User: What chemical problem does this site on a bilaterian phosphotransferase pose for an antibody Fv?

Target: MKSKIFAIPQHIMLGSGEQLFDHIAECLAIFVKEEQVHDQKLPLGFTFSFPLFQKGLTVGILERWTKGFNCSNVVGNDVVQMLNEAIDRRGDVQIEVCAILNDTTGTLMSCAWKNHNTRIGLIVGRFSFI

Starting VH and VL: VH: EVQLVESGGGVVQPGRSLRLSCAASGFKFDVYYMHWVRQAPGRGLEWVAVINGDGTRIHYVDSVKGRFTISRDNSKNTLYLQMNSLRAEDTAVYFCASKGFDYGTGLAYWGQGTLVTVSS VL: DIQMTQSPSSLSASVGDRVTITCRASQSVSDYLNWYQQKPGKAPNLLIFAASNLVSGVPSRFSGSGSGTEFTLTISSLQPEDFAAYYCLQTRSFPLTFGQGTRLEIK

Structure prediction before any mutation:
């Protein structure tokens, strides 16, 4: 099992939602290319550690920002859709979000139930300064 | 060797439909995002649409939304573009294209193109 | 939509000349900028990806530079086979957008 931590710079935390999710998608692409698995379809467990209104396993609407974030165009929107759009804009990695929750353990268990080949987990919001 | 071969182009009247195909070989077709790009005669290139590997996510240029449908059949290694309500401004050579994994986000693989002429 | 503006739109040069083509984006595309060569009747060929990375097999006389909103493609010593159209493509945002193209003619 391999892991890598990427920083989210303050200008990204305070910029547009598109910039945030483009940064996240870039970090994912770097990681999967370093692990040489970018030629595979990769099921992703997505933990977004902010207040979410959930509408099933793959729809998470951001209710409000915490942890020093204040990105535009994210509150009230589905962050899974925003991540998928950023991944599609890149088009160099094949990542499918199979579950989103604001709790890492629940996200990984939901992905494992849906797809035995869950290969990657993403956690956003663990290391914020307020 | 990656190969992309388009077919289905021709001359059609405005308001009619045409379906383009792109036969793919030499790579894991069901993993790759696939694109359509068009070029009007004597003009530049215009991106038209993209579809992800399993066909669950699709994006179009606004001028074709509601008229064109991109699709794929992974069992046949074939990409499709269904073009309905064709207009004169849709006249172009249509290319299928894909990004390589080693070339960042650039469109690295291209077919030879198929000509669509929309004329009364 | 991000508009890409190429200059010049056409250019005549002699074999051995140094040629520079510029592409300007209406907003930042970071380094998500690609350069293509297209010969008459053929599909485009990718020359440069991520603003400055040369595709394997492309002659070393081609180079790319820039980031953000302004990019250049340079041919350091023009060869007869470089007669073609050249396009930039931004891949930062949908819709993907090409520059209008530069036609390079050899005197």
């Amino acid at each position: 099992m391999k892991s890598k931590i990427f920083a989210i710079p303050q200008h990204i935390m305070l910029g547009s939602g598109e910039q945030l999710f483009d940064h996240i998608a870039e970090c994912l692409a770097i990681f999967v290319k370093e692990e040489q698995v970018h030629d595979q379809k990769l099921p992703l467990g997505f933990t977004f550690s902010f207040p979410l209104f959930q509408k099933g396993l793959t729809v998470g609407i951001l209710e409000r920002w915490t942890k020093g974030f204040n990105c535009s165009n994210v509150v009230g929107n589905d962050v899974v859709q925003m991540l998928n759009e950023a991944i599609d804009r890149r088009g160099d990695v094949q990542i499918e979000v199979c579950a989103i929750l604001n709790d890492t353990t629940g996200t990984l268990m939901s992905c494992a139930w849906k797809n035995h080949n869950t290969r990657i987990g993403l956690i956003v919001g663990r290391f914020s300064f307020i | 060797e990656v190969q992309l071969v388009e077919s289905g182009g021709g001359v059609v009247q405005p308001g009619r439909s045409l379906r383009l195909s792109c036969a793919a070989s030499g790579f894991k077709f069901d993993v790759y995002y696939m694109h359509w790009v068009r070029q009007a005669p004597g003009r530049g290139l215009e991106w038209v649409a993209v579809i992800n590997g399993d066909g669950t996510r699709i994006h179009y240029v606004d001028s074709v939304k509601g008229r064109f449908t991109i699709s794929r059949d992974n069992s046949k290694n074939t990409l499709y573009l269904q073009m309905n309500s064709l207009r004169a401004e849709d006249t172009a050579v249509y290319f299928c294209a894909s990004k390589g994994f080693d070339y960042g986000t650039g469109l690295a693989y291209w077919g030879q193109g198929t000509l669509v002429t929309v004329s009364s | 939509d991000i508009q890409m503006t190429q200059s010049p739109s056409s250019l005549s040069a002699s074999v051995g000349d140094r040629v520079t083509i510029t592409c300007r984006a209406s907003q930042s595309v970071s380094d998500y900028l690609n350069w293509y060569q297209q010969k008459p009747g053929k599909a485009p060929n990718l020359l440069i990806f991520a603003a400055s990375n040369l595709v394997s097999g492309v002659p070393s006389r081609f180079s790319g530079s820039g980031s953000g909103t302004e990019f250049t493609l340079t041919i350091s010593s023009l060869q007869p086979e470089d007669f073609a159209a050249y396009y930039c493509l931004q891949t930062r945002s949908f819709p993907l957008t090409f520059g209008q193209g530069t036609r390079l003619e050899i005197k």

Advisor: Acidic and basic side chains crowd together across helix, loop and strand, so a binder must pair with some charges while lying close to others. All structures and binding effects here come from assessing computed models of the complex, not from measurement. Numbering is sequential along each chain.

Initially, VH Tyr33, Arg57 and His59 surround target Asp88, VL Phe94 rests against target Asp88 and Arg89, and VL Arg92 forms a salt bridge with target Asp22.

User: Does the VH Y32F mutant hold onto the target as well as before?

Advisor: No, it is predicted to hold on far less well. VH Tyr32 has no steady target contact, yet removing its hydroxyl leaves no reliably modelled complex. The contacts don't explain this.

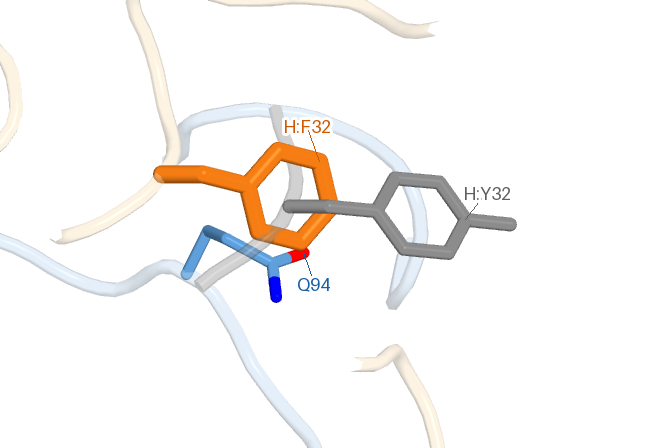
VH Y32F near target Gln94, with the old side chain gray, the new one orange and target residues blue. Here and below, any dashes link polar atoms that lie close in one sampled model; the text counts only contacts that most of the models share.

User: What happens to binding with VH T105E?

Advisor: Predicted binding deteriorates sharply. VH Thr105 lies against target Arg90, and although glutamate could in principle pair with arginine, the mutant cannot be placed with confidence. The spot may need a compact side chain.

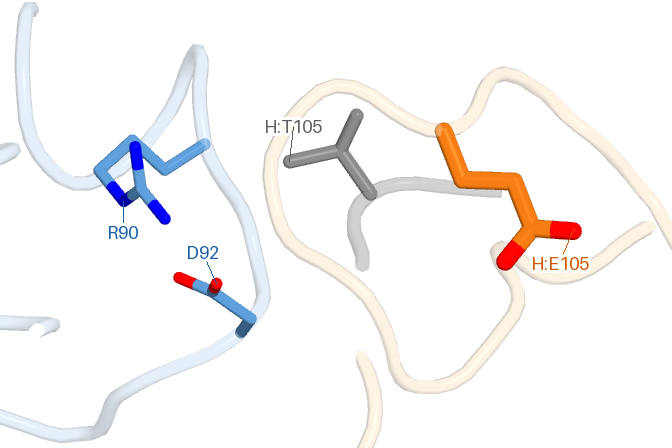
VH T105E with target Arg90 and Asp92.

User: Does VH Y32Q with VH R57Y improve binding?

Advisor: No, it makes predicted binding much worse. VH Arg57 touches target Asn84, forms a salt bridge with Asp88 and hydrogen-bonds to the Ile95 backbone. Tyrosine lacks that charge, which may explain the uncertain docking, though both mutations could contribute.

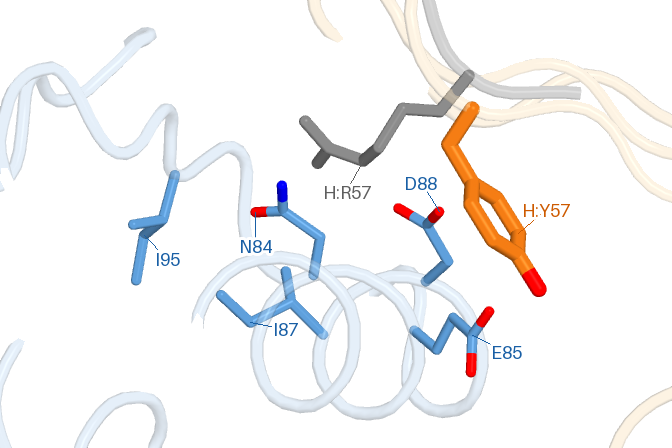
VH R57Y, laid onto the earlier pose, with target Asn84, Asp88 and Ile95.

User: Is a mutant with VL Y32R and T91P going to bind worse?

Advisor: No, it is predicted to bind better, and becomes the running best. VL Tyr32's hydrogen bond to target Arg90 gives way to two neighboring positive charges, while VL residue 91 only grazes target Arg89 either way. These contacts don't explain the gain, and neither mutation can be credited alone.

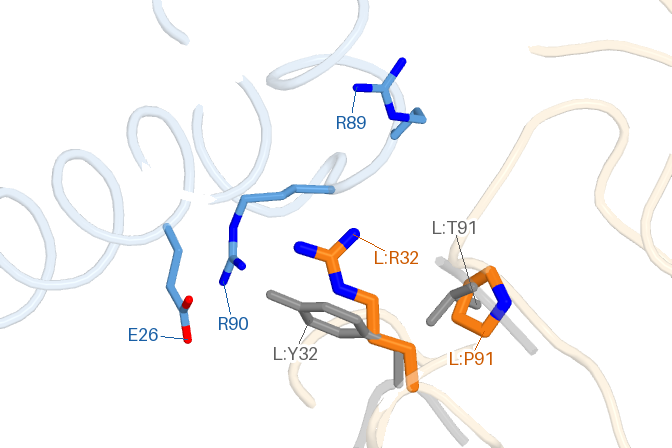
VL Y32R and T91P with target Glu26, Arg89 and Arg90.

User: Suppose VH D54E and VL F94D are introduced. What happens?

Advisor: Binding is expected to weaken greatly, with no dependable arrangement of the complex. VH Asp54 sits near target Glu96, and glutamate keeps that like charge. Aspartate at VL 94 replaces a ring lying against target Asp88 and Arg89, plausibly losing packing and repelling Asp88.

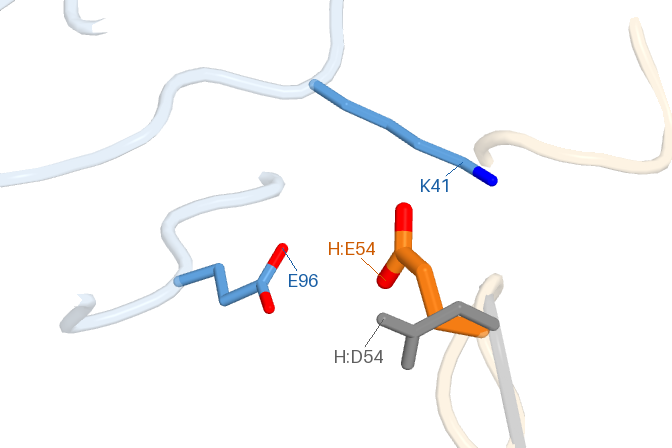
VH D54E, laid onto the earlier pose, with target Lys41 and Glu96.

User: With VH Y33N and VL R92K, does the binder hold on as well?

Advisor: No, far less well in the prediction, which settles on no convincing complex. VH Tyr33 hydrogen-bonds to target Asp88 and presses against it and Gly91, while VL Arg92 pairs with target Asp22. Either shorter replacement may fail to reach its partner.

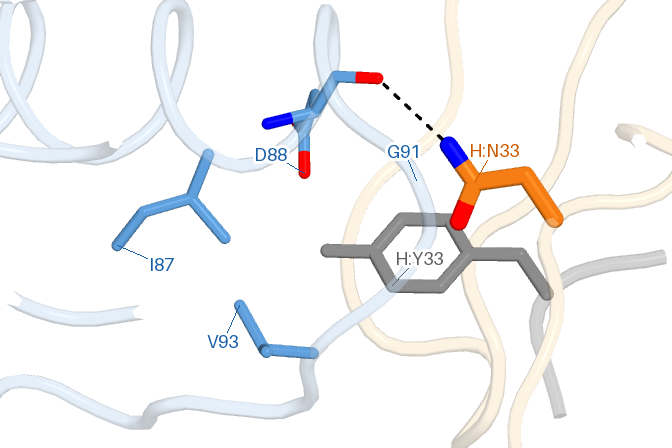
VH Y33N with target Asp88 and Gly91.

User: What happens when the binder carries VL R92P?

Advisor: Predicted binding falls steeply, and the binder's placement becomes uncertain. Proline removes a positive charge near target Arg89, but cannot form the salt bridge to target Asp22 and may distort CDR-L3.

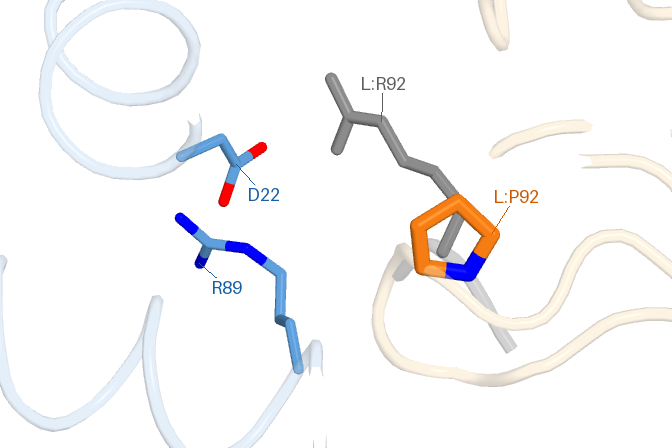
VL R92P with target Asp22 and Arg89.

User: Does VH Y33Q improve binding?

Advisor: No, modelled binding is much worse, with no trustworthy docking. Glutamine can hydrogen-bond, but probably cannot replace the flat ring against target Asp88 and Gly91.

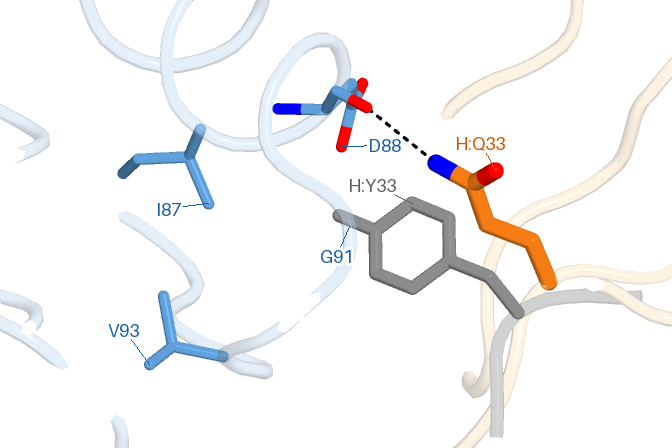
VH Y33Q with target Asp88 and Gly91.

User: Is the VL F94K mutant going to bind worse?

Advisor: Yes, far worse by prediction, and its contacts cannot be assigned. Lysine might complement target Asp88, but the phenylalanine also covers target Arg89. A neutral ring may suit this mixed patch better than either charge.

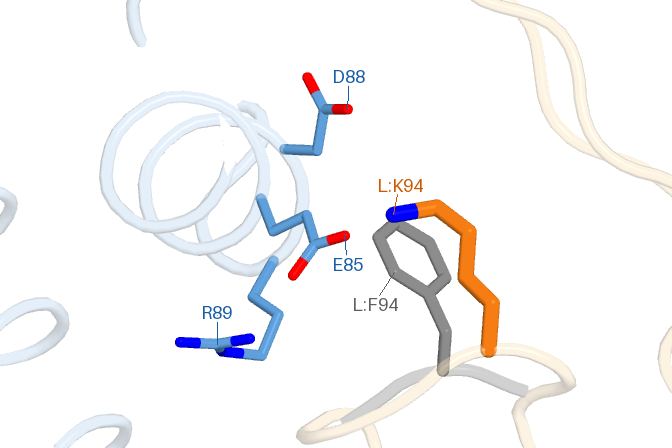
VL F94K with target Glu85, Asp88 and Arg89.

User: Suppose VH Y33S and F101H go in together. What follows?

Advisor: Binding is expected to weaken severely, and no clear binding mode emerges. Serine removes the ring beside target Asp88, while histidine puts a more polar ring where VH Phe101 meets target His38 and Asp39. Their effects cannot be separated.

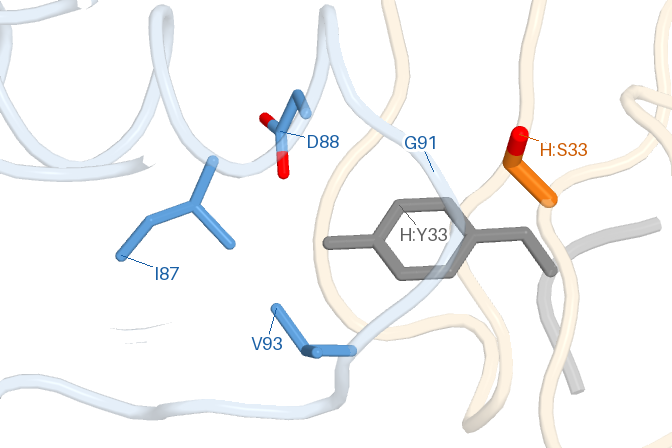
VH Y33S with target Asp88 and Gly91.

User: Does the VL L96P mutant hold on as well as before?

Advisor: Yes, and even better in the prediction, so the mutation joins the running best. Neither leucine nor proline makes steady target contact here. Proline might shape CDR-L3 favorably, but the contacts offer no explanation.

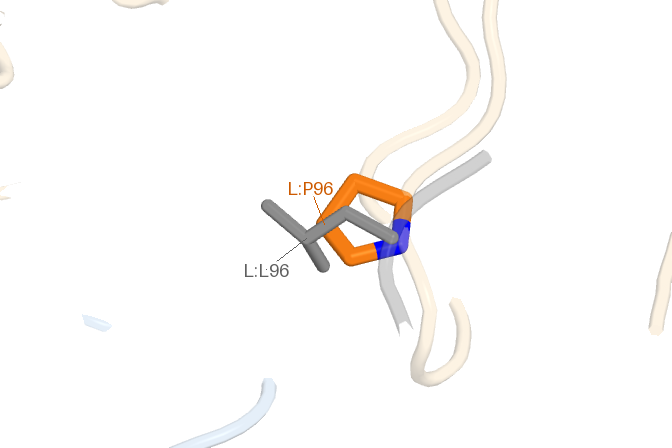
VL L96P, with no target residue close enough to draw.

User: What happens to binding with VH D54S?

Advisor: Predicted binding improves, and this mutation is carried forward too. Aspartate places a negative charge near target Glu96, whereas serine hydrogen-bonds to it, probably turning repulsion into attraction. Elsewhere, VH Lys99 gains packing against target Gly91.

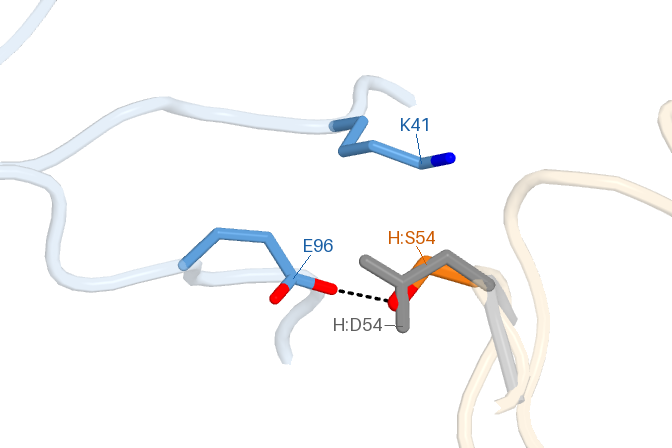
VH D54S with target Lys41 and Glu96.

User: Does VL S93D with VL F94L improve binding?

Advisor: No, computed binding is much worse, and the complex is poorly defined. VL Ser93 only brushes target Arg89, while VL Phe94 covers target Asp88 and Arg89. Leucine may fit there less well than a ring, or the added charge may be unwelcome.

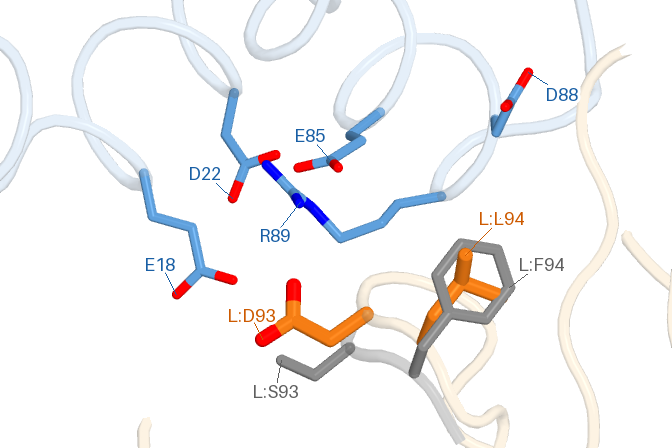
VL S93D and F94L, laid onto the earlier pose, with target Asp22, Asp88 and Arg89.

User: Is the VH Y33F mutant going to bind worse?

Advisor: Yes, it is predicted to bind worse. The ring still lies against target Asp88 and Gly91 and now meets Gln94, but the hydrogen bond to Asp88 disappears. VH Arg57 also loses a salt bridge to target Glu96, and VH Phe101 its packing against target His38 and Asp39. The hydroxyl may help align the wider interface.

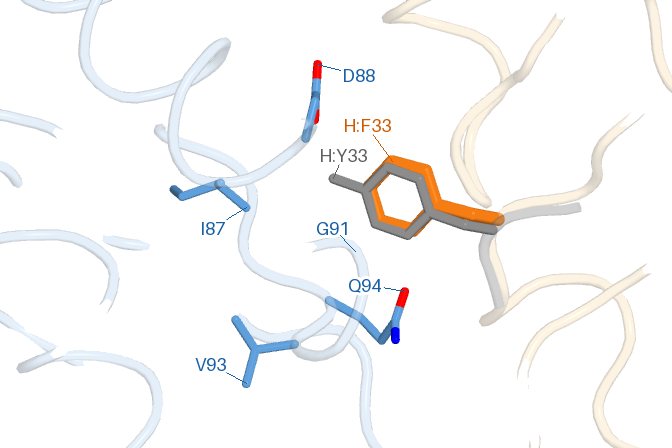
VH Y33F with target Asp88, Gly91 and Gln94.

User: Suppose VH S54G and T56P are introduced. How does binding respond?

Advisor: It is expected to weaken. Glycine loses serine's hydrogen bond and only skims target Lys41 and Glu96, while proline gives up threonine's faint contact with Glu96. A new hydrogen bond from VH Arg57 to target Asn84 apparently doesn't compensate. Either mutation could be responsible.

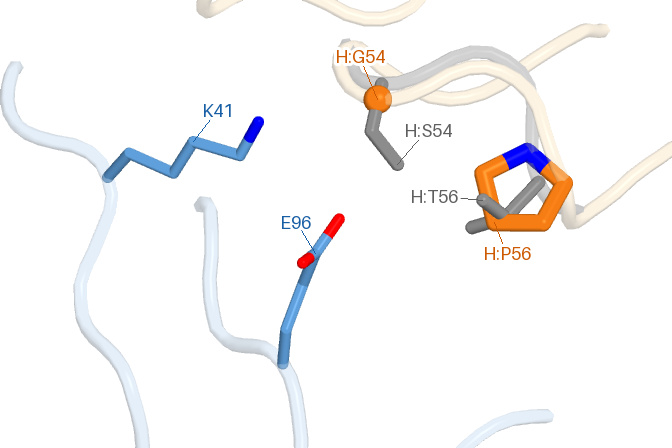
VH S54G and T56P with target Lys41 and Glu96.

User: With VH Y32Q alone, does the binder hold on as well?

Advisor: Yes, about as well by prediction, and the running best stays unchanged. Tyrosine lightly contacts target Asp39 and Gln94; glutamine keeps only the latter, and the VH Val31 backbone gains a hydrogen bond to Gln94. This points toward VH R57Y in the earlier paired loss, although the background now differs.

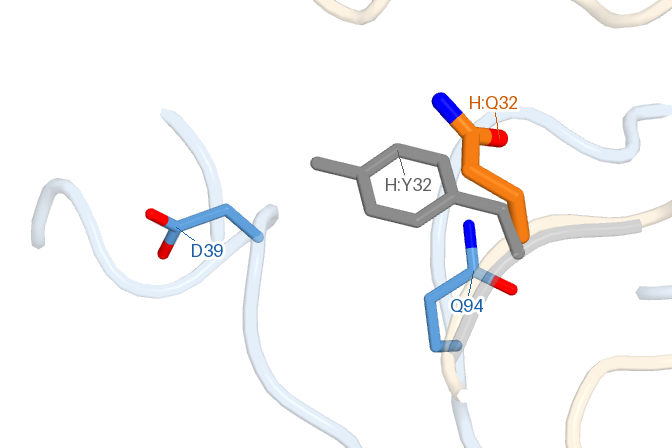
VH Y32Q with target Asp39 and Gln94.

User: Which design is best overall?

Advisor: The one carrying VH D54S with VL Y32R, T91P and L96P. It is predicted to bind far better than the start, with moderate confidence in the modelled interface.

Its sequences: VH: EVQLVESGGGVVQPGRSLRLSCAASGFKFDVYYMHWVRQAPGRGLEWVAVINGSGTRIHYVDSVKGRFTISRDNSKNTLYLQMNSLRAEDTAVYFCASKGFDYGTGLAYWGQGTLVTVSS VL: DIQMTQSPSSLSASVGDRVTITCRASQSVSDRLNWYQQKPGKAPNLLIFAASNLVSGVPSRFSGSGSGTEFTLTISSLQPEDFAAYYCLQPRSFPPTFGQGTRLEIK

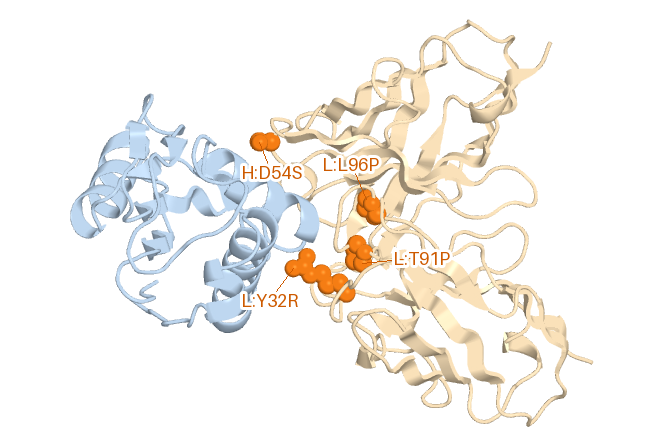
The whole final complex, with the target pale blue, the binder pale orange and side chains that differ from the start as orange spheres.

User: What does this target want from a binder?

Advisor: The predictions favor surrounding target Asp88 with a tyrosine at VH 33, for both ring and hydroxyl, an arginine at VH 57 and a hydrogen-bonding histidine at VH 59, though that histidine is never varied. Around this core they favor a neutral ring at VL 94, arginine at VL 92 for target Asp22, compact threonine at VH 105 and a small, uncharged hydrogen-bond donor at VH 54 for target Glu96. VH Phe101 adds aromatic packing. They also favor VL Pro96 and the VL Arg32 and Pro91 pair, for reasons the contacts leave open.

They argue against acid at VH 54 or 105, either charge at VL 94, proline at VL 92, phenylalanine at VH 32 and replacing VH Tyr33. Charged as this surface is, trading existing packing for a possible salt bridge fares poorly in the models.